Side-chain changes in a minibinder against a nucleotidyltransferase domain protein

The target was a polymerase beta nucleotidyltransferase domain-containing protein from the Patescibacteria group.

Target sequence: MLNKNIIGQINKIVFRFLDPKRDKVFIFGSRASDKAMKFSDIDIGIETKRKIRGSTIEEIKELFEESDIPYTVDVVDFSDVSDKFKKVAKQKVIYLN

Starting binder sequence: SLEAMMNRKSFSGLSRLQKRLAREEMLRRHIAELKRTGSASPEMIAYRERRLAEMVAKRKAAA

Predicted complex (target, then binder):
């Protein structure tokens, strides 16, 4: 569903702030599950063994807003979600790294 | 139209305001579809509705 150029832009933005050797970044939600509508959000999940500041998450969101990506991009720090949400969301993911 | 603006070449030519409006409309349509199909939890729908309200408020505050 998402083309290579959009995936490349996502990688460029997230890994300005995240470390691809230490942080896992993935697409989840409808775009990972083959049930995306044409206008579905892009849901980005972040999993890390280190603490990420909330201001860092907001900076990543701002870069997506400034980009030419023609979809709304949501960014979720999976250290901050319920275990139930995490289990459901990770049933089907597409890792970026 | 929204569909035409979603074309990558057309989207990159939009102003910042036009990009914000297009993304808000996309999210609005996504929420409506999730509600219509019952394909997302109420918690996830509420999260997305709050996200949309924040985007709209931010745009209006900048206007």
């Amino acid at each position: 569903m998402l083309n290579k150029n959009i995936i490349g832009q996502i990688n460029k933005i997230v890994f300005r702030f995240l470390d691809p050797k230490r942080d896992k970044v993935f697409i989840f939600g409808s775009r990972a599950s083959d049930k995306a509508m044409k206008f579905s959000d892009i849901d980005i999940g972040i999993e890390t063994k280190r603490k990420i500041r909330g201001s860092t998450i907001e900076e990543i969101k701002e870069l997506f807003e400034e980009s030419d990506i023609p979809y709304t991009v949501d960014v979720v720090d999976f250290s901050d979600v319920s275990d139930k949400f995490k289990k459901v969301a990770k049933q089907k993911v597409i890792y970026l790294n | 139209s929204l569909e035409a603006m979603m074309n990558r070449k057309s989207f990159s030519g939009l102003s910042r305001l036009q990009k914000r409006l297009a993304r808000e409309e996309m999210l609005r349509r996504h929420i409506a579809e999730l509600k219509r199909t019952g394909s997302a939890s109420p918690e996830m729908i509420a999260y997305r509705e709050r996200r949309l309200a924040e985007m709209v408020a931010k745009r209006k505050a900048a206007a």

All structures and effects on binding were computed predictions, and none was measured.

The first mutant carried L27T in helix 2 of the binder, where the leucine only grazed target D41 and T72. The change was predicted to improve binding, and the mutant became the template, the design on which further changes were made. T27 hydrogen-bonded to both target residues, suggesting that a small hydroxyl side chain suited this polar site better than a hydrocarbon.

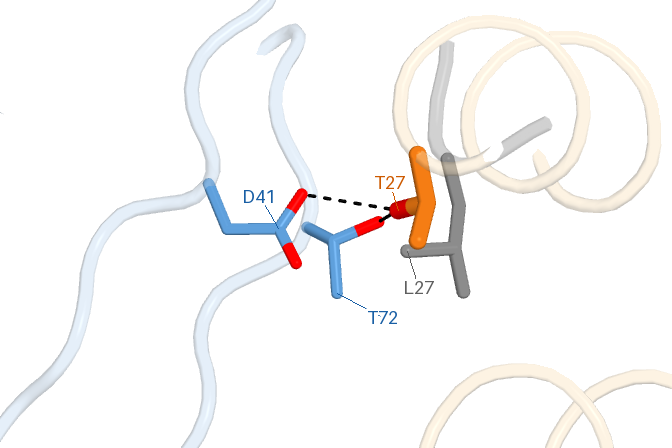
L27T beside target D41 and T72, with the old side chain in gray, the new one in orange and target residues in blue. In every panel, a dashed line is a polar contact in that particular model; the text counts only contacts that most of the models share.

S12R replaced a loop serine that rested against target D68. It was predicted to be neutral and was not kept. R12 formed a salt bridge with D68 while binder K19 lost its own, so one ion pair probably just replaced another.

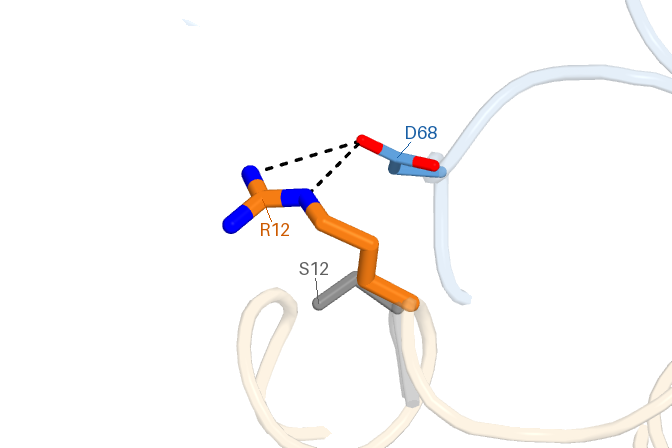
S12R with target D68.

The next mutant combined L2M in helix 1 with the loop changes R8W and S41D. L2 had contacted target F39, R8 had hydrogen-bonded to target Q9 and touched D68, and S41 had brushed target V88. Predicted affinity was about the same, and the template stayed. W8 lay against target I6 and P70, and the new aspartate against V88, but M2 had no stable partner. Gains and losses may have cancelled.

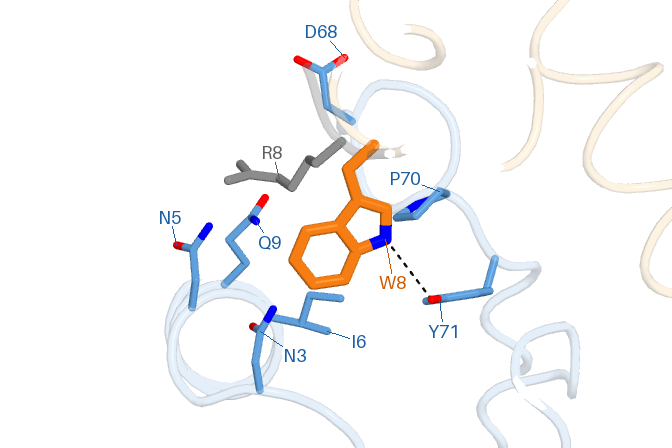
R8W among target residues including I6, Q9, D68 and P70.

R8H changed only the loop arginine that met target Q9 and D68. The score did not distinguish it from the template, which was retained. Histidine kept the D68 contact without the bond to Q9, implying that this bond contributed little.

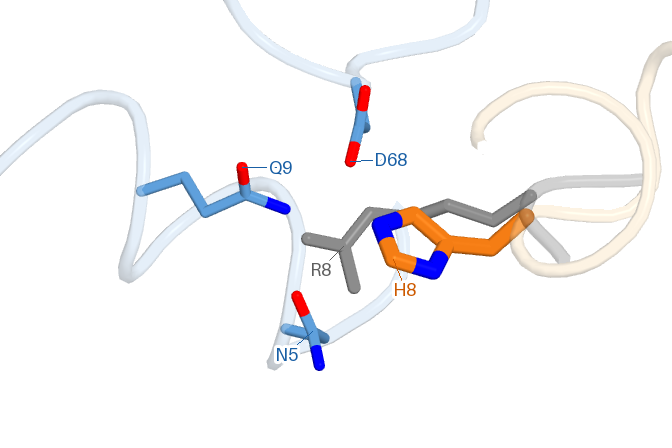
R8H with target N5, Q9 and D68.

In helix 2, M26F replaced a methionine nestled against target F39, P70 and Y71. The mutant was expected to be a weaker binder and was dropped. F26 lost Y71, and binder R23 lost its hydrogen bond to the backbone of that residue. A rigid ring probably fitted this hydrophobic patch less well than a flexible chain.

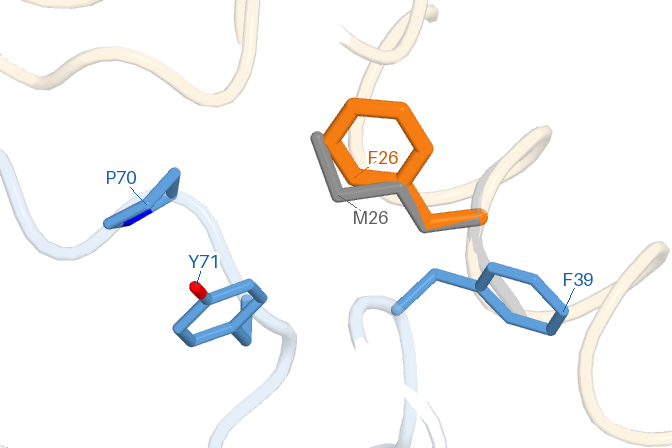
M26F with target F39, P70 and Y71.

Y47R, in helix 3, replaced a tyrosine that hydrogen-bonded to target D74 and leaned on V76 and F85. Predicted affinity rose, and the change entered the template. R47 itself retained only the V76 contact, but binder R51 gained a salt bridge to target E65 and a hydrogen bond to the target backbone at V73. Although binder R16 and R20 lost salt bridges, added positive charge may have suited the acidic surface around D74.

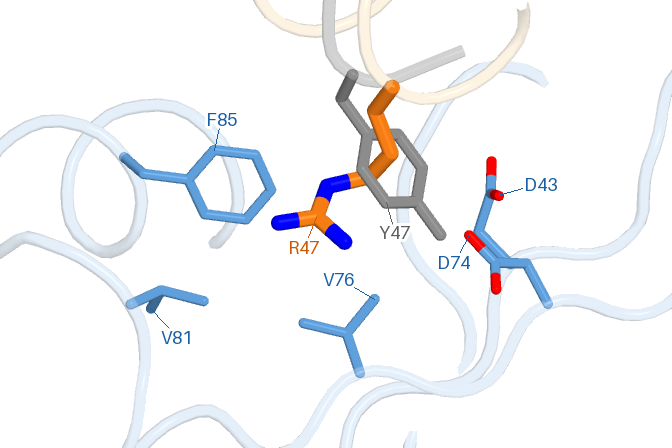
Y47R with target D43, D74, V76, V81 and F85.

K9P altered a loop lysine that had no lasting contact with the target. The mutant was superior by the score and became the template. Proline only skimmed target P70, but binder F11 gained a backbone-to-backbone hydrogen bond with target D68, and binder N7 bonded to target K38. Binder L2 and E3 meanwhile left target F39. Because proline restricts the backbone, it may have held the loop in a favorable shape.

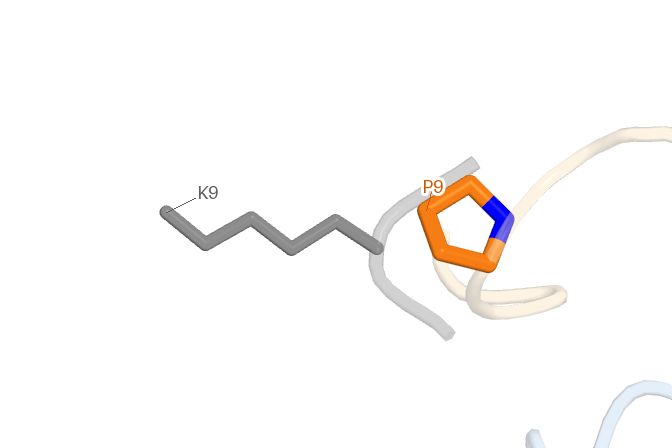
K9P, with the old binder superimposed on the new pose.

M6L, R47Y and R51K were then made together. M6 in helix 1 had touched target F39, R47 had touched target V76 and F85, and R51 in helix 3 had engaged target D74 and the V73 backbone. The combination was predicted to impair binding and was discarded. L6 kept F39 and Y47 regained its bond to D74, while K51 kept the D74 salt bridge but lost the backbone bond. That loss or the reversal of Y47R could have contributed, but the effects were not separable.

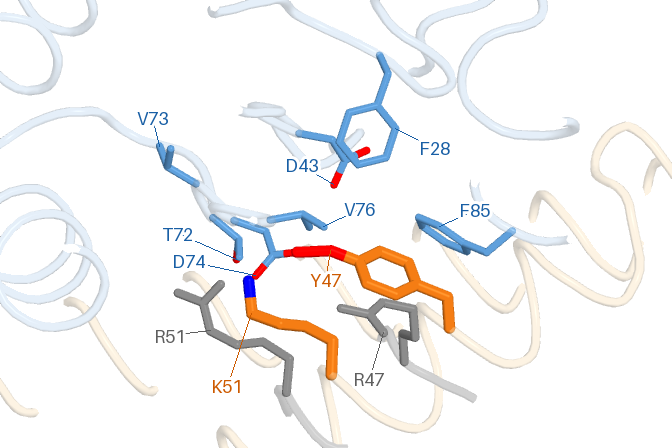
R47Y and R51K with target residues including V73, D74, V76 and F85.

R51M alone replaced the arginine that paired with target D74 and bonded to the V73 backbone. Predicted affinity fell, so arginine stayed. Methionine lay against target T72 and D74 but made neither polar interaction, suggesting that filling the space was not enough.

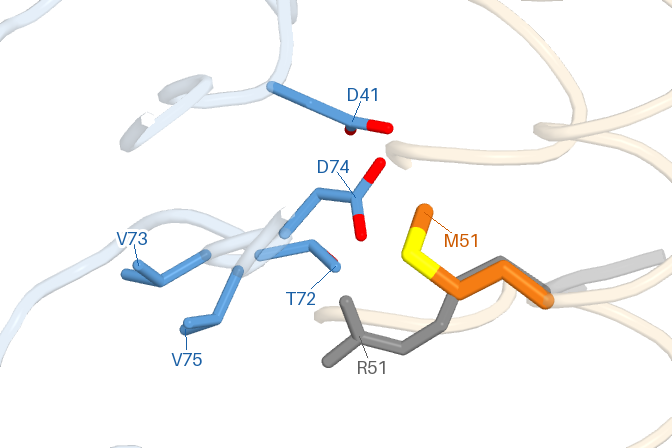
R51M with target residues including T72, V73 and D74.

R48Y exchanged a helix 3 arginine that formed salt bridges with target D41 and D43. No clear change in binding was predicted, and the template stood. Y48 hydrogen-bonded to D43, and binder R51 took over the salt bridges to both aspartates, which may have compensated.

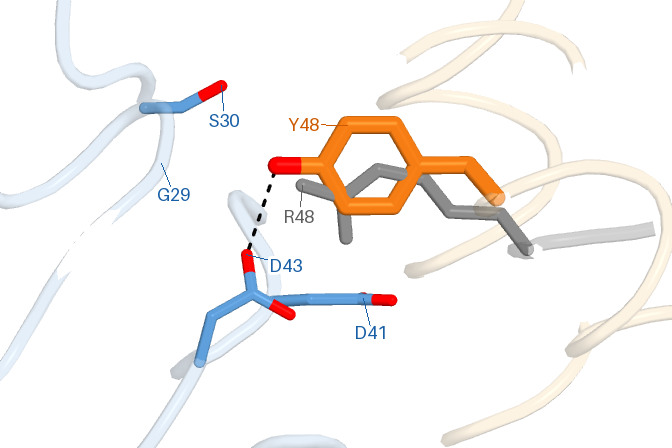
R48Y with target G29, S30, D41 and D43.

E54R reversed the charge of a helix 3 glutamate with no consistent target partner. It was predicted to be strongly deleterious and was rejected. R54 sat close to target K61, making repulsion the likely cause. Charge could evidently matter even where the original residue made no steady contact.

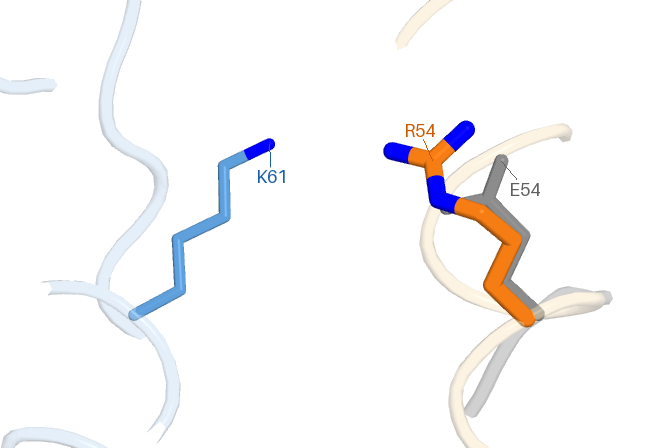
E54R with target K61.

M6I replaced the helix 1 methionine lying against target F39. The mutant was inferior by the score and was set aside. Isoleucine still touched F39, so the contacts did not explain the result.

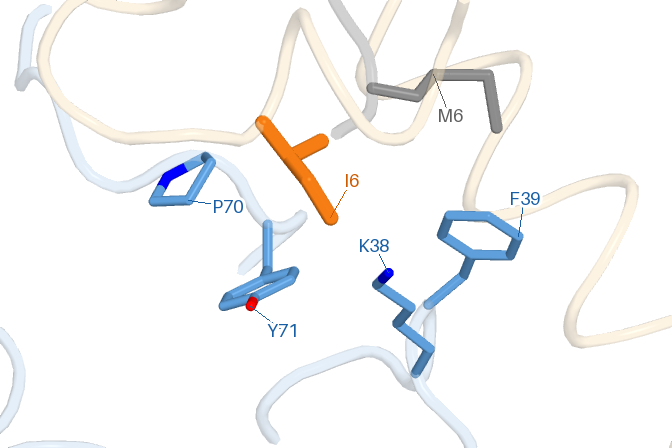
M6I with target K38, F39, P70 and Y71.

E43R changed a helix 3 glutamate that contacted target F85. Predicted affinity held roughly level, and the change was not adopted. R43 rested instead against target K84, where the like charge appeared to be tolerated, perhaps because both side chains were flexible.

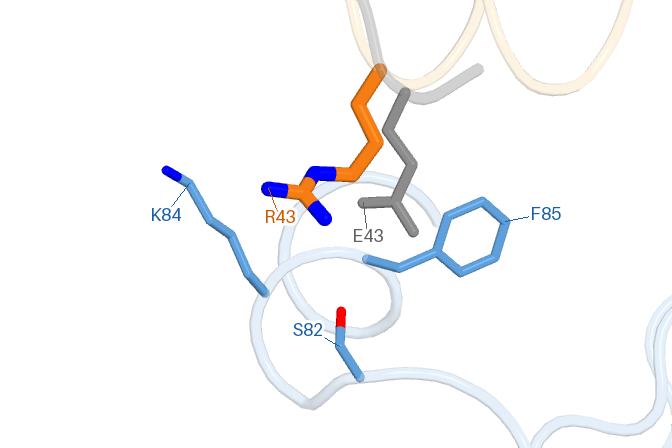
E43R with target S82, K84 and F85.

E43Y put an aromatic ring in place of the same glutamate next to target F85. This too was predicted to be neutral, leaving the template unchanged. Tyrosine preserved the F85 contact, and the position seemed fairly indifferent to side-chain chemistry.

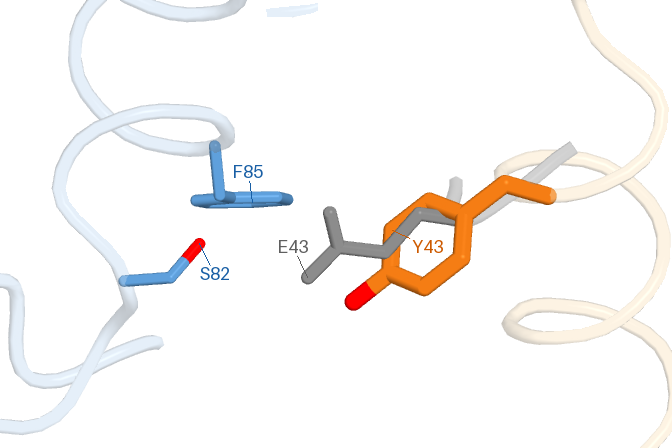
E43Y with target S82 and F85.

Another mutant joined R20Y in helix 2 with R51Q and E54R. R20 had scarcely reached target E65, R51 had held target D74 and the V73 backbone, and E54 had lacked a stable partner. It was expected to be a much weaker binder and was not kept. Y20 made only marginal contacts, and Q51 kept the backbone bond without the salt bridge. R54 paired with target E58 and E65 but again lay near K61. Since E54R alone had caused a large predicted loss, it may have accounted for much of this one.

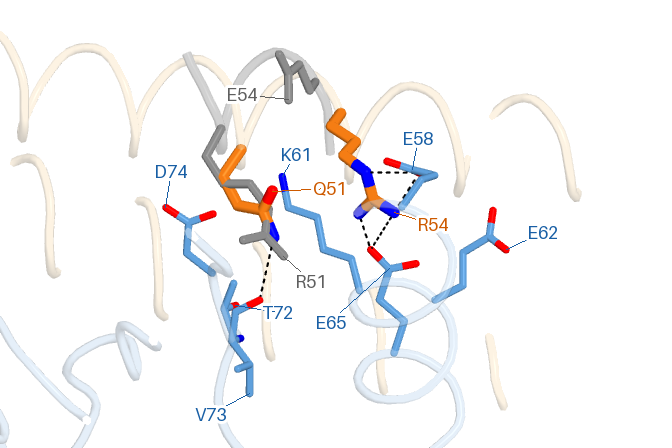
R51Q and E54R with target residues including E58, K61, E65, V73 and D74.

S10T was next combined with R20Y and E43Y. The loop residue S10 had lightly touched target D68 and P70, R20 had grazed target E65, and E43 had contacted target F85. The set was predicted to be beneficial, and all three changes entered the template. T10 hydrogen-bonded to the D68 backbone, Y20 hydrogen-bonded to E65, and Y43 stayed against F85. Binder E54 also gained a salt bridge to target K61. As E43Y alone had been neutral, the bonds from T10 and Y20 were plausible sources of the gain, though neither change was tested alone.

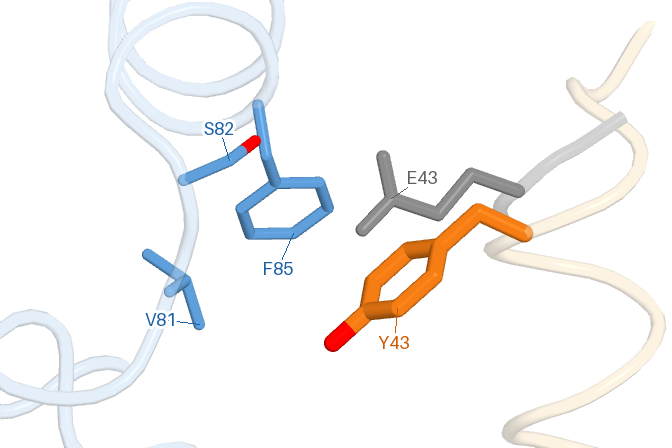
E43Y with target V81, S82 and F85.

N7E, M26I and R51H altered one residue in each helix. N7 had hydrogen-bonded to target K38, M26 had covered target F39, P70 and Y71, and R51 had reached target K61, E65, V73 and D74. Predicted affinity fell sharply, and the template was retained. E7 formed a salt bridge with K38, but I26 kept only F39, and H51 merely touched D74. Binder T27 also lost its bond to target D41. The losses at positions 26 and 51 echoed earlier mutants, although no single change could be assigned the effect.

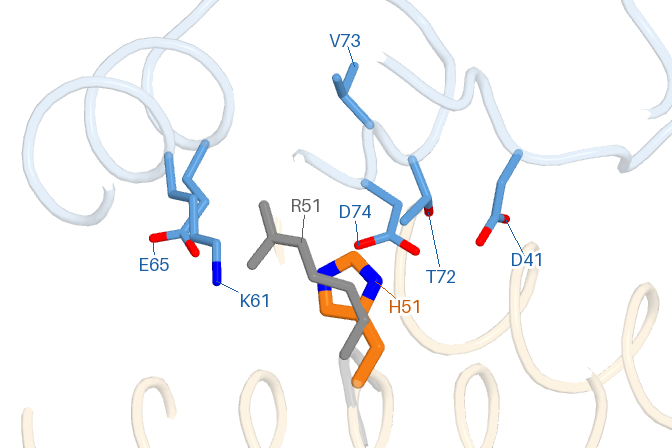
R51H with target residues including K61, E65, V73 and D74.

T27K replaced the threonine hydrogen-bonded to target D41 and T72. It was predicted to impair binding severely and was rejected. K27 made salt bridges with target D41 and D74, but binder R23, M26 and H30 lost contacts with target E65, P70 and S30, respectively. Lysine was probably too long for the site and disturbed the seating of helix 2 despite its complementary charge.

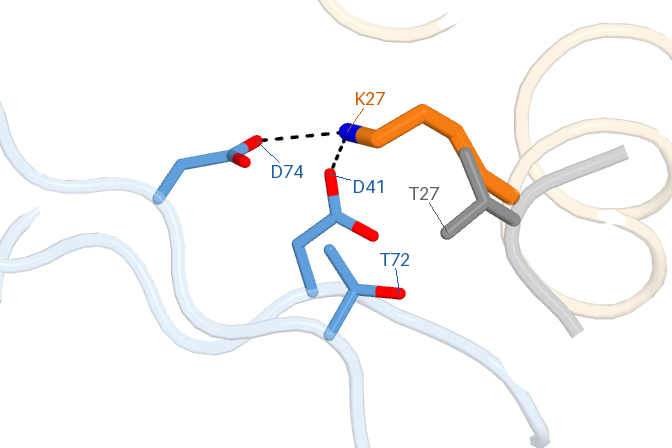
T27K with target D41, T72 and D74.

The best design carried K9P, S10T, R20Y, L27T, E43Y and Y47R. It was far superior to the starting binder by the score, and its interface was predicted with confidence.

Final binder sequence: SLEAMMNRPTFSGLSRLQKYLAREEMTRRHIAELKRTGSASPYMIARRERRLAEMVAKRKAAA

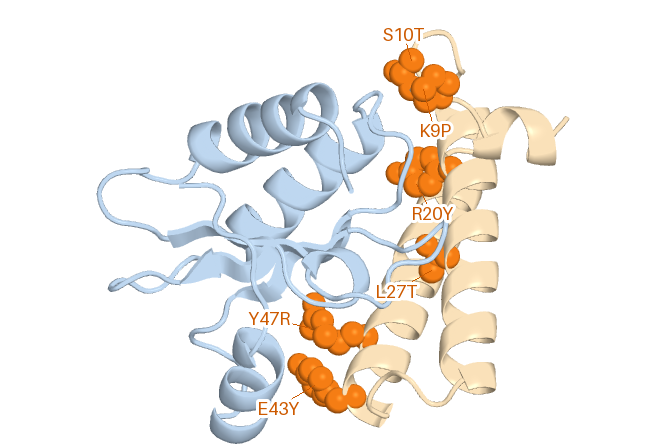
The final complex, with the target in pale blue, the binder in pale orange and side chains that differ from the start as orange spheres.

Overall, the predictions favored a binder that met this acidic surface with well-placed basic residues and hydrogen bonds to the target backbone. In helix 2, they favored a small hydroxyl side chain at position 27 for target D41 and T72, and flexible methionine at 26 for target F39, P70 and Y71. Binder R23 bonded extensively to the target backbone between F64 and Y71, and binder H30 to target S30, S40 and D41, although neither was varied. In helix 3, arginine was preferred at 51, where it combined salt bridges with a backbone bond, and at 47, which paired with target D74 in the final model. Glutamate was favored over arginine at 54, opposite target K61. Proline at 9 suited the loop running along target D68, and T10 and Y20 were favored as part of a combination. Binder positions 8, 12, 43 and 48 tolerated the replacements tried. The predictions argued against positive charge near target K61, a long side chain at 27, phenylalanine at 26, isoleucine at 6 and loss of the arginine at 51, and they did not reward new salt bridges that came at the expense of existing contacts.